Our target was fructose 1,6-bisphosphatase from Microbacterium oryzae: MLTRTIRATAATAILAASLIATAGCSQIAAMAQPIVERTPDASSTSAAGTDDAAAFESVLSQDGSVSLTTDVADDLEVTIDVWAESPKRTQEWTTTGDKTFGYAINVADYRVAEKATLDQKRRVYLSQLAVTSTLSPAQTPGPVNFTTDPRTLVPSDAMSTDRGLLLNSFQGGLLVPESTISQLPDGTTGITLDFALTLSAEGSPNSDGSFSEQTIHQTLPIAIFAAQS

We began with this 76-residue minibinder: SEEEFIERVAYRYRGLIMLLAYYYREELEELGISREELIEELRRELKEFIEDMVDDDELEVVFDLIDEAVEEIMSQ

Every structure and every change in binding you will hear about came from computation, not experiment.

Let's look at the site. The binder's first helix made most of the contacts. Near its start, Arg8, Arg12 and Arg14 formed salt bridges with the target's Glu77, Asp81 and Glu114, respectively. Farther along, binder Leu19 lay against target Gly172, Gly173 and Leu175, while binder Tyr22 and Tyr23 reached target Pro155. Each design was compared with the best so far, which I'll call the parent sequence.

## Design 1

Y13F with L19Y was disfavored by the calculation, and no reliable pose emerged. Binder Tyr13 had only grazed the target, but Leu19 had rested on the glycine pair. Glycines let a neighbor come close to the backbone, so perhaps a tyrosine ring was too bulky there.

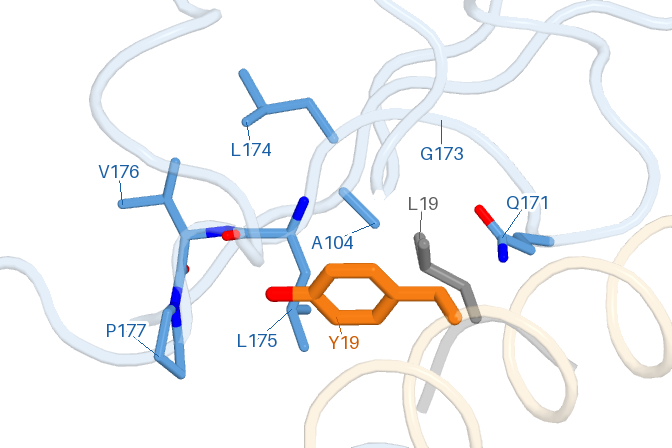
L19Y overlaid on the parent pose near target Gly173 and Leu175, with the old side chain gray, the new one orange and target residues blue. These views use one predicted model apiece and draw its polar contacts as dashes; the text counts only contacts that most of the models share.

## Design 2

With Y13F, L16M and L42Q, predicted affinity fell. The binder could not be placed confidently, although Tyr13 and Leu16 had only brushed the target and Leu42 had made no lasting contact. Those contacts offered little explanation.

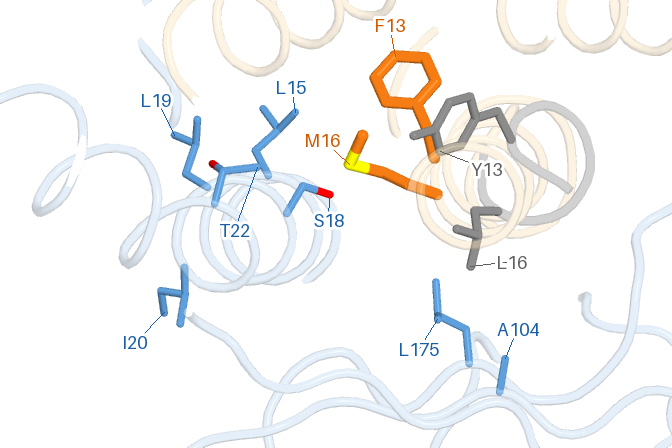
L16M and Y13F near target Ser18, Ala104 and Leu175.

## Design 3

Y23L and E27Y gave a predicted loss and an uncertain pose. Binder Glu27 had made no regular contact. Tyr23, however, had packed against target Val154, Pro155 and Leu175 and hydrogen-bonded to the Gly173 backbone. Leucine, shorter and without a hydroxyl, probably could not replace it.

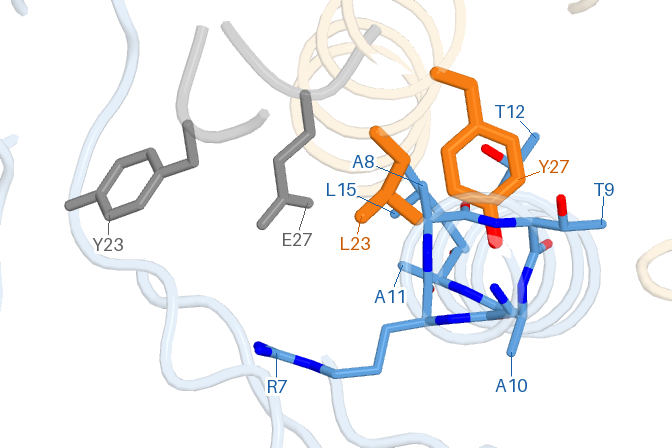
Y23L and E27Y overlaid on the parent pose near target Ile6, Ala10 and Ala11.

## Design 4

The calculation disfavored R8Y, Y13E and L19F together, leaving the pose unresolved. These removed the charge that paired with target Glu77 and again put a ring where binder Leu19 had met the glycines. I couldn't separate their effects.

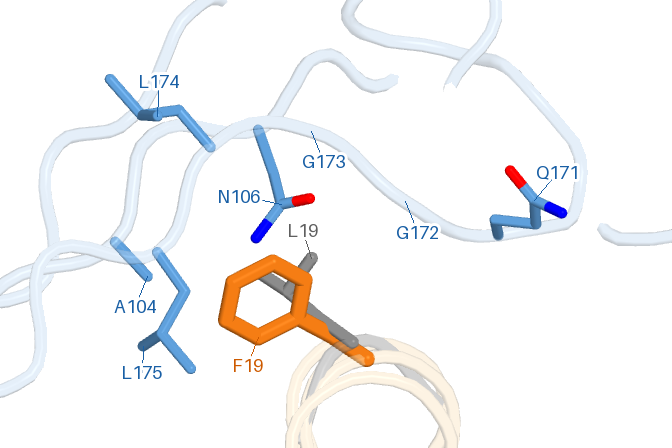
L19F overlaid on the parent pose near target Gly172, Gly173 and Leu175.

## Design 5

Next came R14K, L16E and E45D, and predicted affinity dropped. No dependable pose was found. Lysine kept the charge of binder Arg14, though perhaps not its fit against target Glu114. The new Glu16 may also have been repelled by target Asp81.

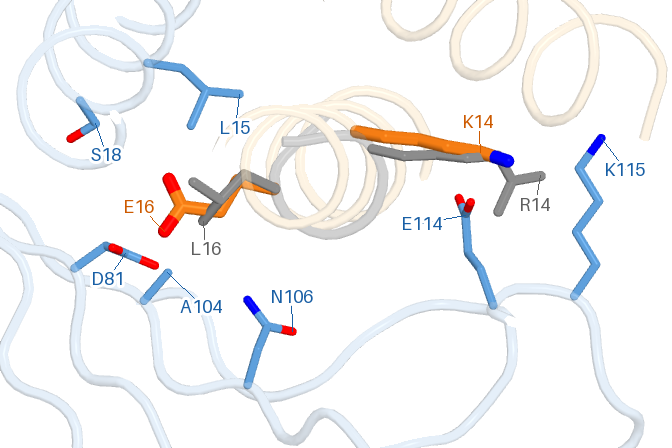
L16E and R14K overlaid on the parent pose near target Asp81, Glu114 and Lys115.

## Design 6

R8M, L20Y and E48D left predicted affinity about level. The binder lost its salt bridge to target Glu77, suggesting that this pairing was dispensable. As the pose shifted, Tyr20 met target Leu175, whereas Leu20 had met Ala11, and binder Met18 picked up target Phe170. Asp48, like the glutamate before it, made no stable contact. We kept the parent sequence.

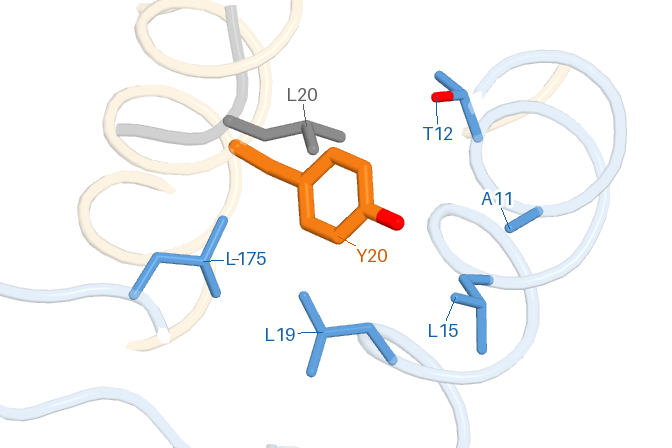
L20Y near target Ala11 and Leu175.

## Design 7

For L19F with E45L, the result was a predicted loss, with no trustworthy pose. Binder Glu45 had scarcely reached target Ala16, so suspicion fell on position 19. Every design with a ring there had been disfavored, though none carried that substitution alone.

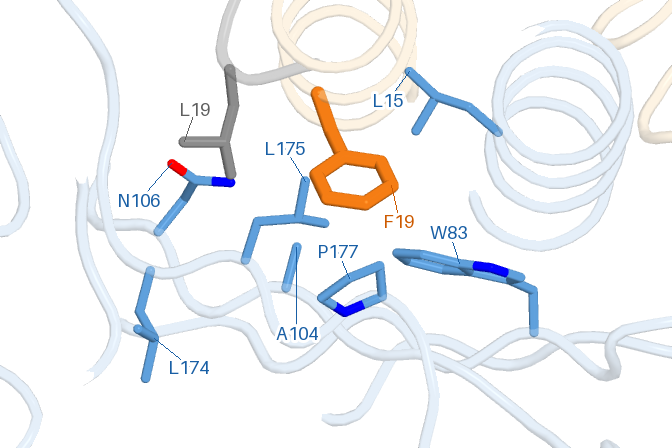
L19F overlaid on the parent pose near target Trp83, Leu174 and Leu175.

## Design 8

R14Q, Y23E and L42P lowered predicted affinity and left the binder's placement uncertain. I could see several possible reasons. Glutamine could not keep the salt bridge to target Glu114, glutamate brought charge to the greasy patch Tyr23 had covered, and proline may have disrupted the binder's second helix.

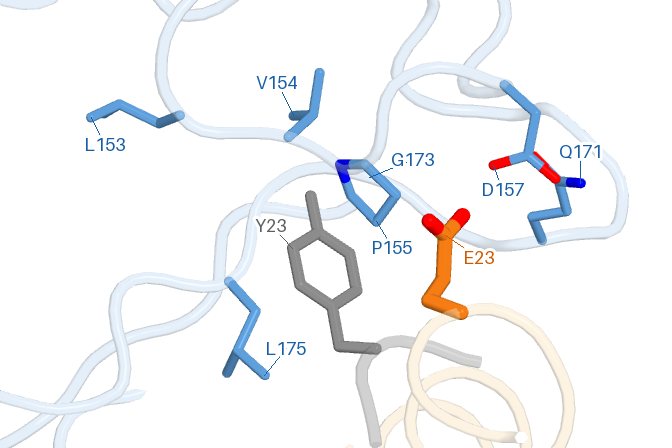
Y23E overlaid on the parent pose near target Val154, Pro155 and Leu175.

## Design 9

Y22W with L28Y produced a large predicted gain. In a shifted pose, binder Trp22 kept the tyrosine's packing against target Pro155, Asp157 and Gln171, and a hydrogen bond to Asp157. It traded a hydrogen bond to the Ala158 backbone for packing on that residue. The broader ring plausibly covered more surface, but Tyr28, though it made no steady contact, may have contributed indirectly. This became the parent sequence.

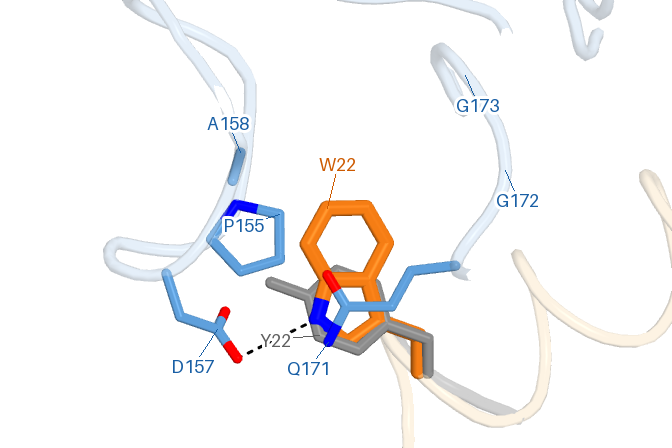
Y22W near target Pro155, Asp157, Ala158 and Gln171.

## Design 10

After L42M, R44E and E48D, predicted affinity was essentially unchanged. None of these second-helix positions held onto the target before or after, which may explain why even a charge reversal was tolerated. The pose moved and binder Arg14 reached target Phe170, but the parent sequence stayed.

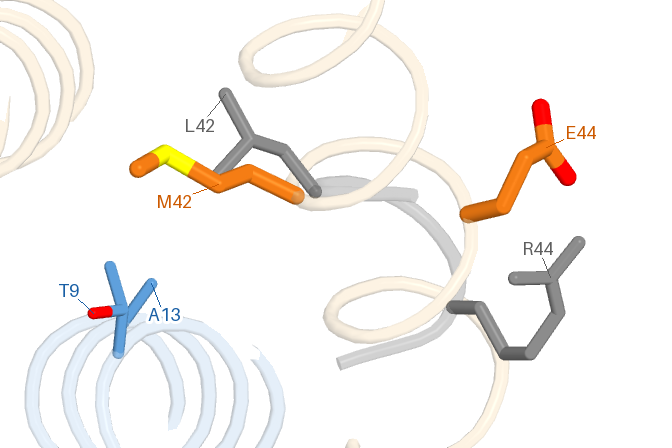
L42M and R44E near target Thr9 and Ala13, with the parent binder overlaid on the new pose.

## Design 11

Y23F and E45S were strongly disfavored by the calculation. No convincing pose remained. In the parent sequence, binder Glu45 had no persistent contact, while Tyr23 hydrogen-bonded to the backbone of target Leu175. Phenylalanine kept the ring but lacked the hydroxyl, so that small polar group may have mattered.

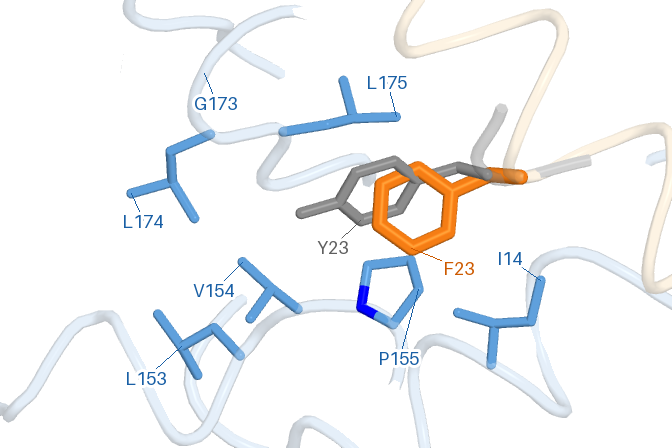
Y23F overlaid on the parent pose near target Val154, Pro155 and Leu175.

## Design 12

With Y11R, E48D and M53K, predicted affinity rose sharply. Binder Arg11 kept the tyrosine's packing on target Tyr110 and Glu114, gave up Ala108 and added a hydrogen bond to the Val112 backbone. Lys53, in a loop, packed on target Val66 and hydrogen-bonded to the Ser65 backbone, where methionine had made no lasting contact. Asp48 just brushed target Pro87.

Long, basic side chains can both pack and donate hydrogen bonds, which probably helped here. E48D had already appeared in designs with little predicted change. Notice, too, that the pose shifted and binder Trp22 let go of target Pro155 and Asp157. We carried all three substitutions forward.

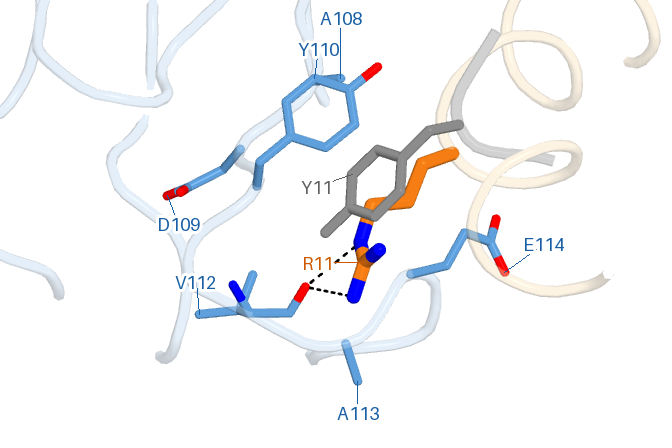
Y11R near target Tyr110, Val112 and Glu114.

## Design 13

G15T plus L20Q brought a predicted loss. The binder adopted a different pose, with Thr15 against target Asn106, which the glycine had only skimmed. Leu20 had packed on target Trp83 and Leu175, but Gln20 merely grazed Leu175. Lost hydrophobic packing, crowding at position 15, or both could have been responsible.

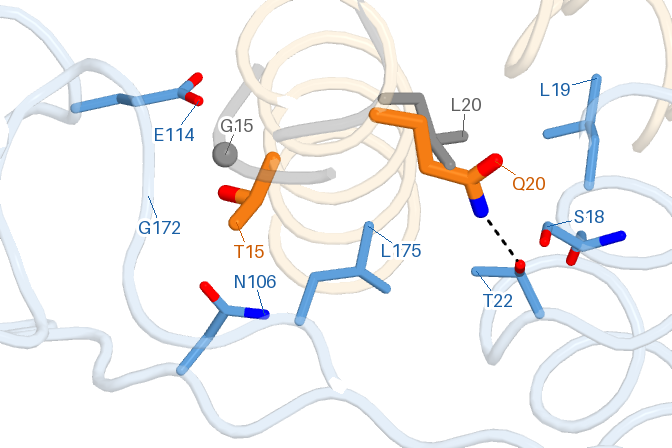
L20Q and G15T near target Asn106, Gly172 and Leu175.

## Design 14

When W22H was paired with Y23I, predicted affinity fell steeply, and the pose could not be established. Binder Trp22 had no steady contact in this parent sequence, whereas Tyr23 lay on target Leu175 and Pro177. Losing the tyrosine was therefore the likelier cause.

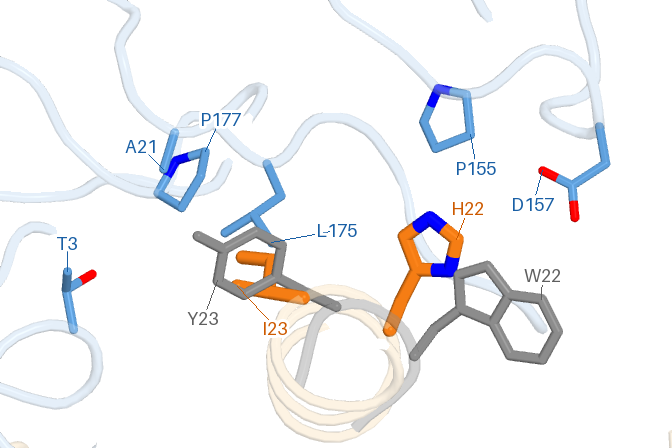
Y23I and W22H overlaid on the parent pose near target Pro155, Leu175 and Pro177.

## Design 15

L31M and F49I were favored by the calculation. Binder Ile49 packed on target Trp83 and kept a backbone hydrogen bond to Ser65, just as phenylalanine had. Position 31 stayed out of regular contact. The contacts did not reveal why this helped, and we kept both substitutions.

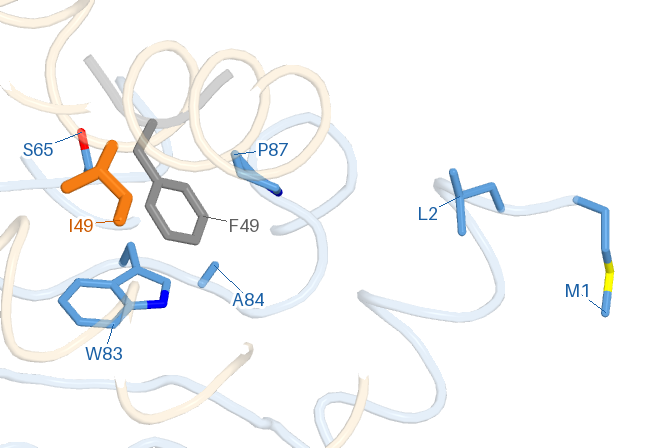
F49I near target Ser65, Trp83 and Pro87.

## What the predictions favored

That gave us the best design overall: SEEEFIERVARRYRGLIMLLAWYYREEYEEMGISREELIEELRRELKDIIEDKVDDDELEVVFDLIDEAVEEIMSQ

It carried Y11R, Y22W, L28Y, L31M, E48D, F49I and M53K, with a confidently modelled interface and a large predicted gain over the start.

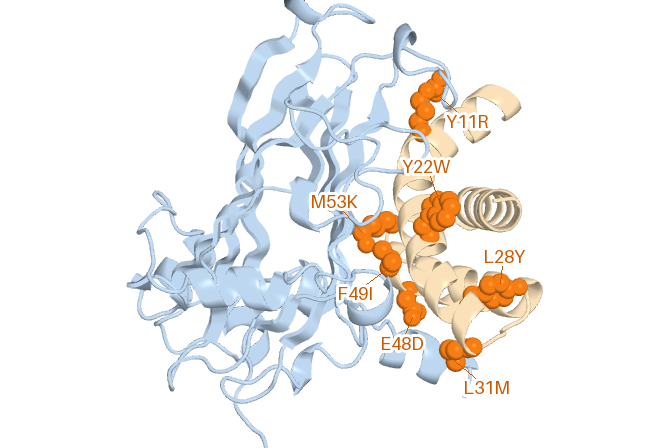
The final complex, with the target pale blue, the binder pale orange and substituted side chains as orange spheres.

So what did this target want? Remembering that substitutions always came in groups, the predictions favored arginines at binder positions 11, 12 and 14, engaging the target's Val112 backbone, Asp81 and Glu114. Around target Leu175, they favored leucine at 19, a large hydrophobic side chain at 20 and tyrosine at 23. Beside these sat Trp22, finally hydrogen-bonded to target Gln171. Farther along, they favored isoleucine at 49 against target Trp83, and lysine at 53 reaching Ser65 and Val66.

The things to avoid, by these calculations, were rings at binder position 19, any tested replacement of Tyr23 or Arg14, and possibly threonine at 15, glutamate at 16 or glutamine at 20.